# A nanobody against a putative metallo-hydrolase from Bacteroidales

The surface this nanobody covers is built from strands, a helix and neighboring loops of the target, a putative metallo-hydrolase from Bacteroidales. It mixes aromatic and aliphatic side chains with polar and charged ones.

Target, possibly one domain of the protein: MELYKVVNSIFTSYTYILPVGEKECWLVDCGDIDKVIEAGWKVKGVLLTHVHFDHIYGLNELMKYMPNVVVYTNTEGQQALQNPKWNFSEYHLDQPNFVFDRPDAVRVIEKECWISLDSVLSVFVLFTPGHENSCLSFVIDNMLFTGDSYIPGVNVVTILPRSNKEEAAFSLDRLRKLEESGFIICPGHLV

Starting nanobody: EVQLVESGGGLVQAGGSLGLSCSASGLTDDILRMGWYRQAPGKQREFVARITRGGVTDYADTVKGRFTISRDNAKNTVYLQMNSLKPEDTAVYYCSSTLAGGITYWGQGTLVTVSS

Modelled complex:
Amino acid sequence: MELYKVVNSIFTSYTYILPVGEKECWLVDCGDIDKVIEAGWKVKGVLLTHVHFDHIYGLNELMKYMPNVVVYTNTEGQQALQNPKWNFSEYHLDQPNFVFDRPDAVRVIEKECWISLDSVLSVFVLFTPGHENSCLSFVIDNMLFTGDSYIPGVNVVTILPRSNKEEAAFSLDRLRKLEESGFIICPGHLV
Amino acid sequence: EVQLVESGGGLVQAGGSLGLSCSASGLTDDILRMGWYRQAPGKQREFVARITRGGVTDYADTVKGRFTISRDNAKNTVYLQMNSLKPEDTAVYYCSSTLAGGITYWGQGTLVTVSS
């Protein structure tokens, strides 16, 4: 599978582009959405690795252009999309607070499972909490999208109000074992 | 728990072909990838081939172009077609599965002997 990515302007997070058809894609996280639209992509849906502002800030603009997009997250992420304190948009002094305008577009993943992206890609959803409780990781073929639960060469941030140090260590160990078995890490940030 | 059963091993002449299969049973929903490793007498176990649920394959350099891995997702079965066999392909071939928890399960192994 071809994988494209955008280095986002906020904290150099990534938006990953997963092709599922001719100029049709799914995203992993959603930052500088203008770059995705300008490249001619029709977005079918978004997989959120976690609900922090630097990974989600493009969602409302995306929905204006493509109102049928679905957004996958867990229960904690669904709540954080409606709470600027929990998604950390409240701490970006030069930015408006973030509240997702389309809660009806959210699809909640309640357990680890396979999901299908337009009958083209199979995604296994891992629950990898610790950095914060909305953290998911996604396995797609040989790629493992880890968000901020594992960034090679960088310590996992566990000092946030919704962090849990013990959960983060467990999640990291699990993700490292998958990397050792040959999965390619697609992290949440350019380092 | 996942159980892996290999079949298809045996004796074959150099230059010949042999097909292996491996069936997975039990709690198979969290299998991310299946594959084949082999171990020759007195040597360490080495990677041969692996395949994801979506059909993406990876091969050791020593078998590229000669071996083909495939899978039937409905049967939870993975196949290894081995062509142009050489005496150095003689080994016990092990089926493997990598689960979402990061744990790898192994089959009991099936012996392949390639005579010159």

Numbering is sequential along each chain, with no antibody scheme. Every structure here, like every gain, loss or tie, is a computed estimate and not a measurement. Mutations are always in the binder, and each candidate is built on the running best and compared with it.

## 1. I31→P

In CDR1, I31 only grazes the target's W114. With proline there, the candidate is expected to be a much weaker binder, and it has no reliable pose. Proline restricts the backbone and may distort the loop.

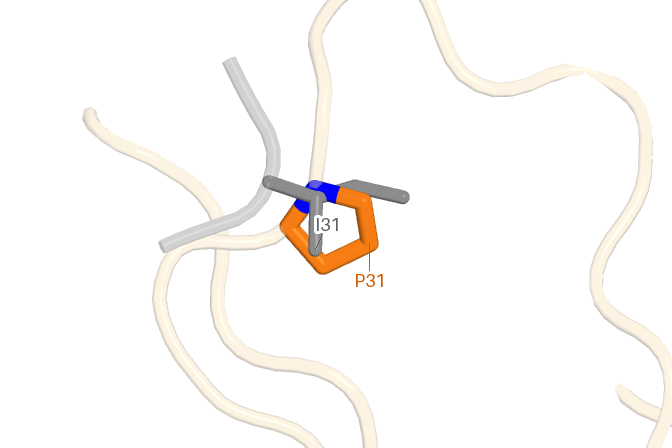
I31→P, with no target residue near enough to draw; close-ups show old side chains in gray, new ones in orange and target residues in blue. Here and below, any dashes link polar atoms that lie close in one sampled model; the description keeps to bonds found in a majority of the models.

## 2. D30→L/G102→F

D30 in CDR1 brushes the target's F124, while G102 in CDR3 brushes its K177 and L178. The calculation strongly disfavors the pair. No dependable pose emerges, and either mutation could be responsible.

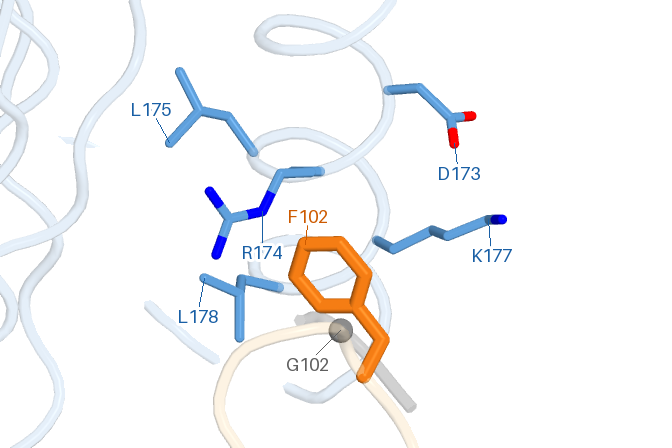
G102→F beside target residues R174, K177 and L178.

## 3. L32→Y

L32 in CDR1 nestles among the target's W114, F124, V139, L178 and F183. By the model, the tyrosine version is far less likely to bind. Its placement is uncertain, but a bulky ring with a hydroxyl probably fits this hydrophobic patch poorly.

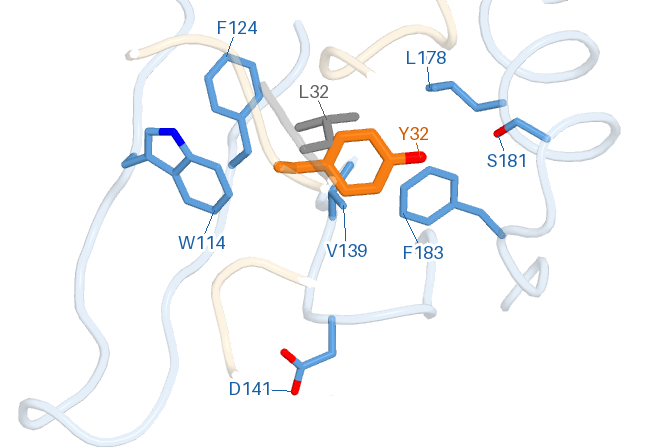
L32→Y laid onto the earlier pose, among target residues W114, F124, V139, L178 and F183.

## 4. R50→Q/G102→S

R50 in CDR2 hydrogen-bonds to the backbone of the target's S181, and G102 lightly touches its K177 and L178. This candidate is heavily disfavored by the calculation and lacks a trustworthy pose. Glutamine may be too short for the bond, or the loop may need glycine's flexibility.

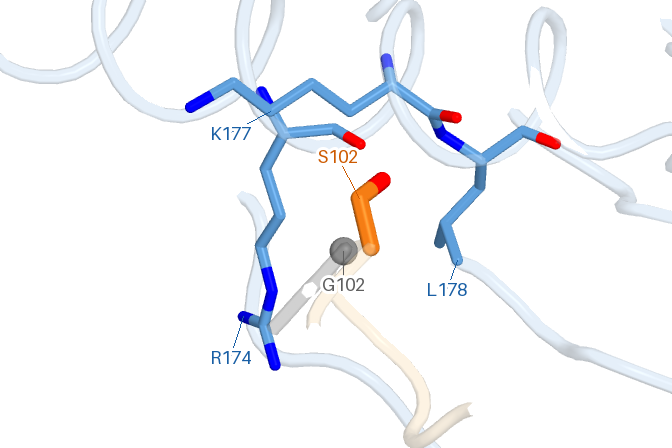
G102→S laid onto the earlier pose, near target residues R174, K177 and L178.

## 5. G54→A

The backbone of G54 in CDR2 hydrogen-bonds to the target's D141. Adding a methyl group is expected to give a weaker binder, for which no pose is reliable. Alanine may disturb the loop while offering no polar group in return.

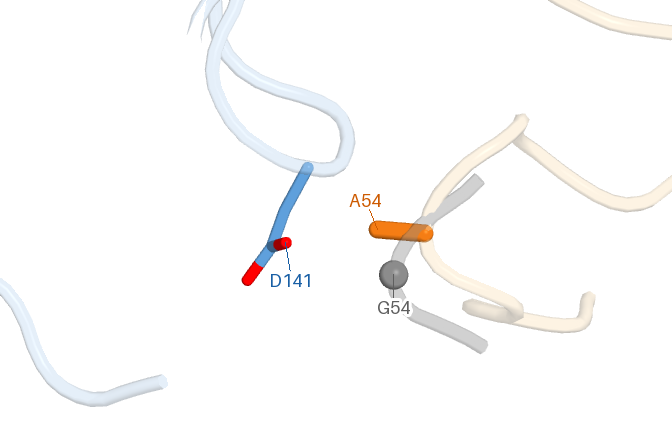
G54→A next to the target's D141.

## 6. R53→L/G102→M

R53 in CDR2 lies against the target's W114, and G102 sits at the edge of its helix. The double mutant is much less likely to bind, by the model, and cannot be placed with confidence. Arginine pairs well with tryptophan rings, so its loss may matter, though methionine could equally be the cause.

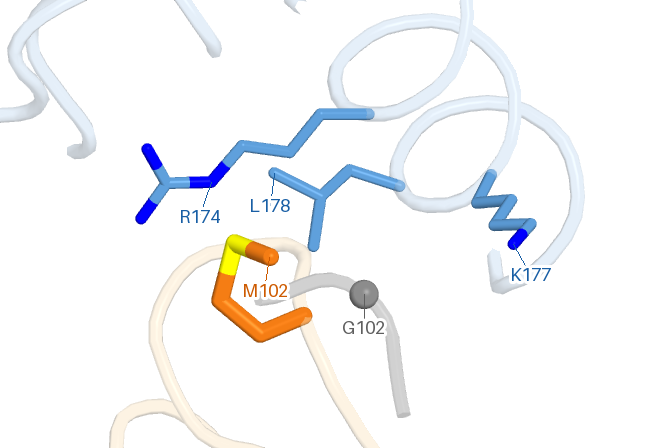
G102→M laid onto the earlier pose, near target residues R174, K177 and L178.

## 7. R33→L/G54→N

R33 in CDR1 hydrogen-bonds to the target's N142 and S181 and rests on its F183; G54 bonds through its backbone to target D141. The calculation favors this candidate, which becomes the running best.

L33 packs against S181 and F183, and N54 hydrogen-bonds to D141. The binder's T52 loses its bond to D141, but its T98 gains one to S181, while its R50 and V56 settle against target G182 and N142, respectively. The smaller leucine may let the surfaces close up, although neither mutation can be credited alone.

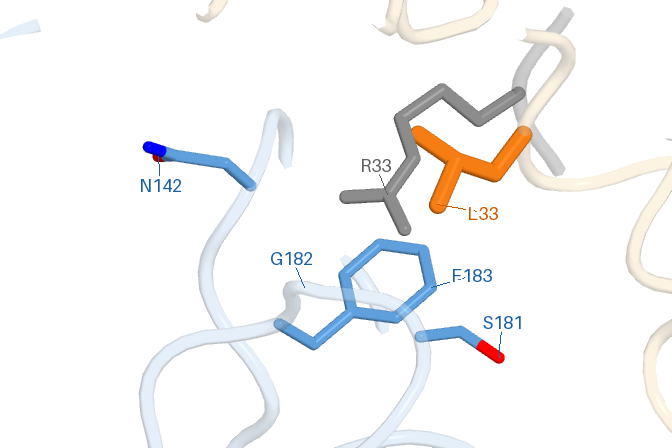
R33→L with target residues N142, S181, G182 and F183.

## 8. T52→L

T52 in CDR2 rests against the target's D141 and N142. A much weaker binder is expected with leucine, and no reliable pose is found. A larger, nonpolar side chain plausibly crowds this polar loop.

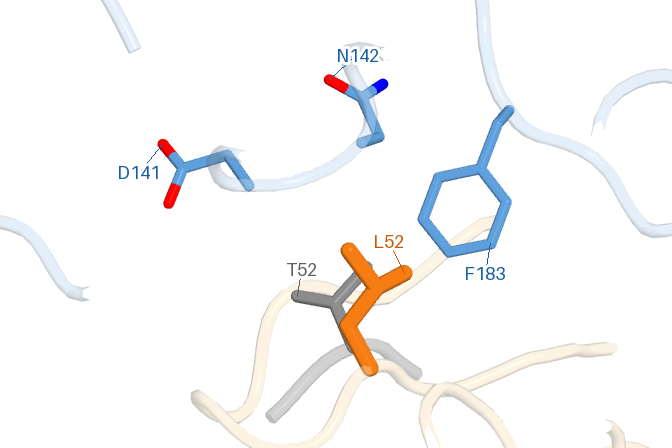
T52→L beside target residues D141, N142 and F183.

## 9. L32→K

L32 occupies the hydrophobic patch around the target's W114, F124 and F183. Lysine is strongly disfavored by the calculation, leaving the pose unresolved. Burying a charge is costly, and together with the tyrosine result this suggests the patch prefers a compact, nonpolar side chain.

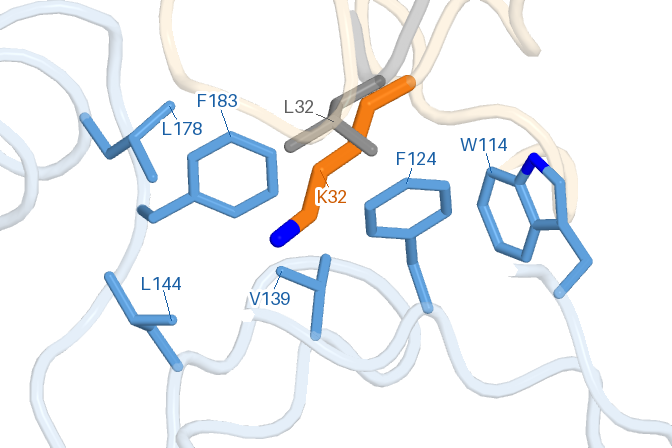
L32→K laid onto the earlier pose, among target residues W114, F124, V139, L178 and F183.

## 10. R53→Y/G102→Y

R53 leans on the target's W114, and G102 skims its R174, K177 and L178. By the model, two tyrosines make binding far less likely, with no credible pose. Every G102 replacement so far accompanies a large drop, hinting at a need for glycine, but each comes with a second mutation.

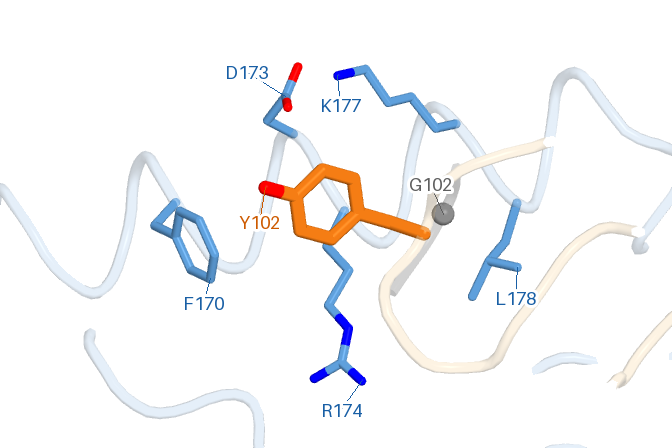
G102→Y near target residues R174, K177 and L178.

## 11. L33→S/T104→N

L33 packs against the target's S181 and F183, while T104 in CDR3 just reaches S181. The result is expected to be a weaker binder.

N104 gains a hydrogen bond to S181, and the binder's N54 now meets target S122. However, S33 hardly touches F183, and the contacts that binder residues R50, V56 and T98 gained in candidate 7 disappear. Lost packing probably outweighs the new bond.

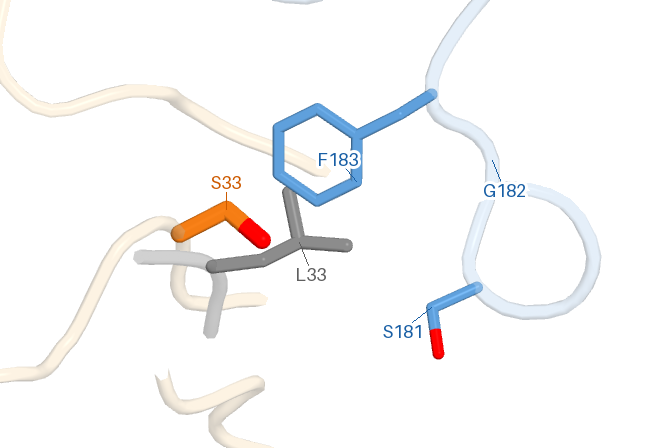
L33→S with target residues S181, G182 and F183.

## 12. D30→R

D30 makes only glancing contact with the target's F124. With the charge reversed, the candidate is expected to be a stronger binder and takes over as the running best. R30 forms a salt bridge with the target's E112, which likely outweighs repulsion from the nearby target R174.

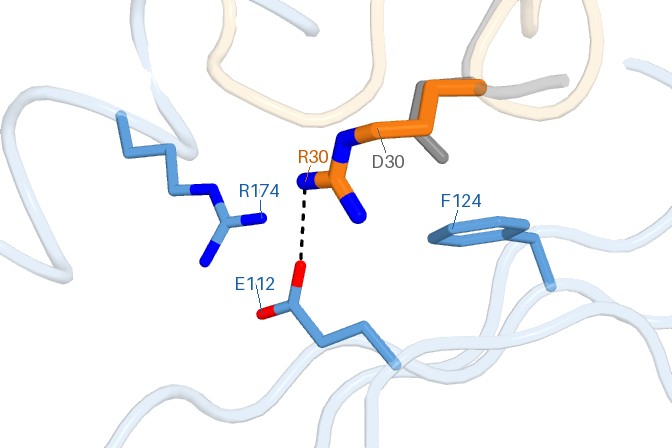
D30→R with target residues E112, F124 and R174.

## 13. L32→Y/T98→S

L32 contacts the target's W114, F124, L178 and F183, and T98 in CDR3 both packs against and hydrogen-bonds to its S181. The calculation disfavors this pair by a wide margin and gives no firm pose. Tyrosine alone caused a large drop in candidate 3, so little can be learned about serine.

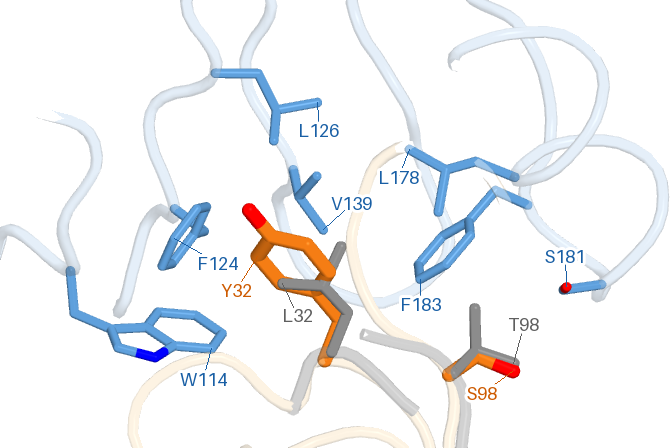
L32→Y/T98→S laid onto the earlier pose, with target residues including W114, F124, S181 and F183.

## 14. N54→K/T104→I

In the running best, N54 hydrogen-bonds to the target's D141 and the backbone of its S122, and T104 bonds to its S181. This candidate is far less likely to bind, by the model. The nanobody shifts, bringing K54 against target V191 and I104 against target F11. Losing the polar contacts may destabilize the earlier pose.

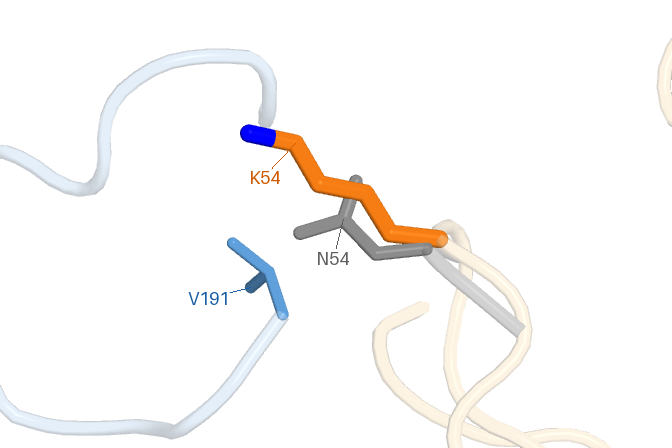
N54→K near the target's V191, with the old binder laid onto the new pose.

## 15. D29→S/R30→S

D29 in CDR1 hydrogen-bonds through its backbone to the target's W114, and R30 pairs with its E112. The two serines are disfavored by the calculation. S29 keeps the backbone bond, whereas S30 has no lasting contact, so the missing salt bridge is the likelier cause.

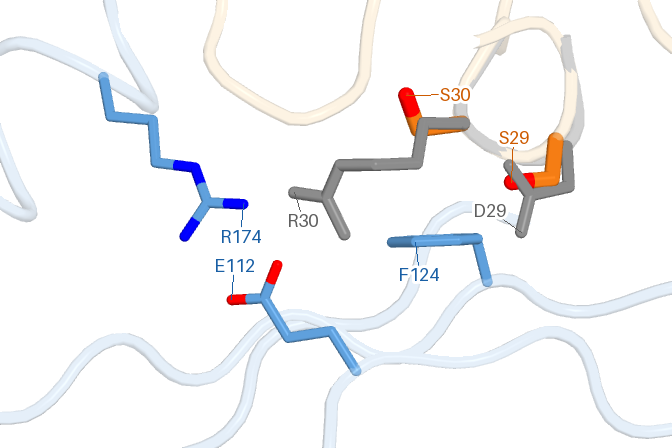
D29→S/R30→S with target residues E112, F124 and R174.

## 16. D58→T/G101→S

D58 in CDR2 has no persistent contact with the target, and G101 in CDR3 grazes the target's R174. By the model, this candidate is more likely to bind, and it becomes the running best. T58 still makes no steady contact and S101 still only grazes R174, so the contacts do not explain the gain.

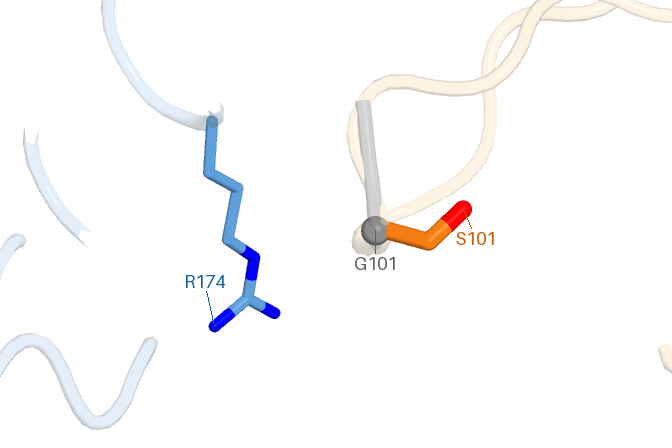
G101→S beside the target's R174.

## 17. D29→F/N54→G

D29 bonds through its backbone to the target's W114. N54 rests on target L121 and hydrogen-bonds to D141 and the S122 backbone. The expectation is a weaker binder. F29 preserves the backbone bond, but G54 holds no steady contact, which suggests that the loss comes from removing asparagine.

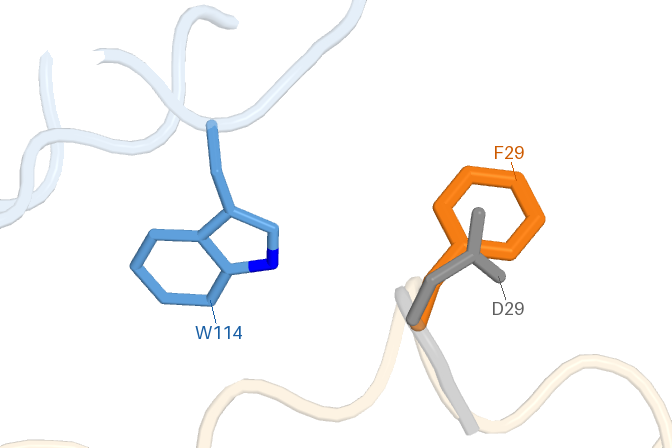
D29→F next to the target's W114.

## 18. R30→Y/A100→F

R30 forms the salt bridge to the target's E112. A100 in CDR3 packs against target F124 and bonds through its backbone to R174. The calculation disfavors the aromatic pair. Y30 lies against F124, and F100 keeps alanine's contacts while adding E112, but the extra packing apparently cannot replace the salt bridge.

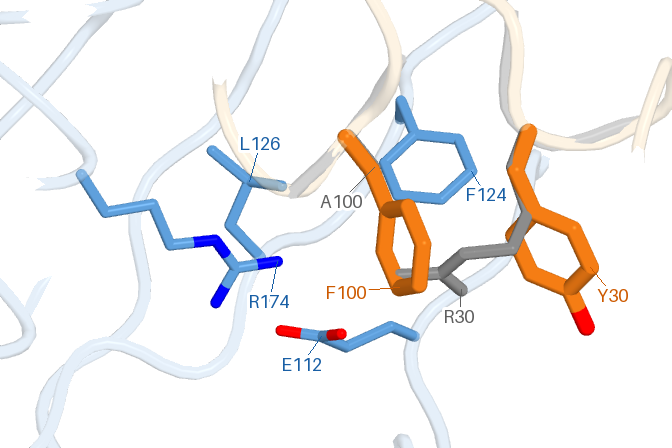
R30→Y/A100→F with target residues E112, F124, L126 and R174.

## What this target wants from a binder

The best design overall is candidate 16, carrying D30→R/R33→L/G54→N/D58→T/G101→S. It is expected to be a much stronger binder than the starting nanobody, and its interface is predicted with confidence.

Final sequence: EVQLVESGGGLVQAGGSLGLSCSASGLTDRILLMGWYRQAPGKQREFVARITRNGVTTYADTVKGRFTISRDNAKNTVYLQMNSLKPEDTAVYYCSSTLASGITYWGQGTLVTVSS

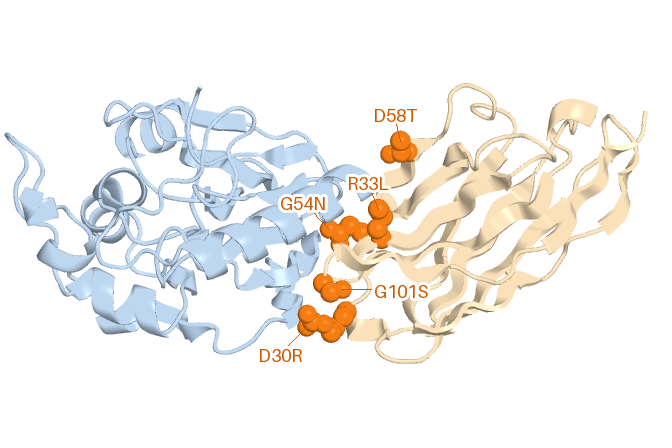
The final complex, with the target in pale blue, the binder in pale orange and side chains that differ from the start as orange spheres.

The predictions favor a compact hydrophobic center: binder L32 among the target's W114, F124, L178 and F183, with binder L33 against S181 and F183. At the rim they favor arginine at binder position 30, reaching target E112, the only gain traced to a single mutation.

Toward the target's D141 and N142, they favor a small polar residue at binder position 52 and asparagine at 54, which also bonds to the target's S122 backbone. The binder's R50, T98 and T104 hydrogen-bond to target S181, its R53 lies on target W114, and the backbones of its D29 and A100 bond to target W114 and R174, respectively.

In the binder, the predictions argue against proline at 31, tyrosine or lysine at 32, leucine at 52, alanine at 54 and giving up the salt bridge at 30. Keeping R50, R53 and G102 is also prudent, although they are only ever changed alongside another residue.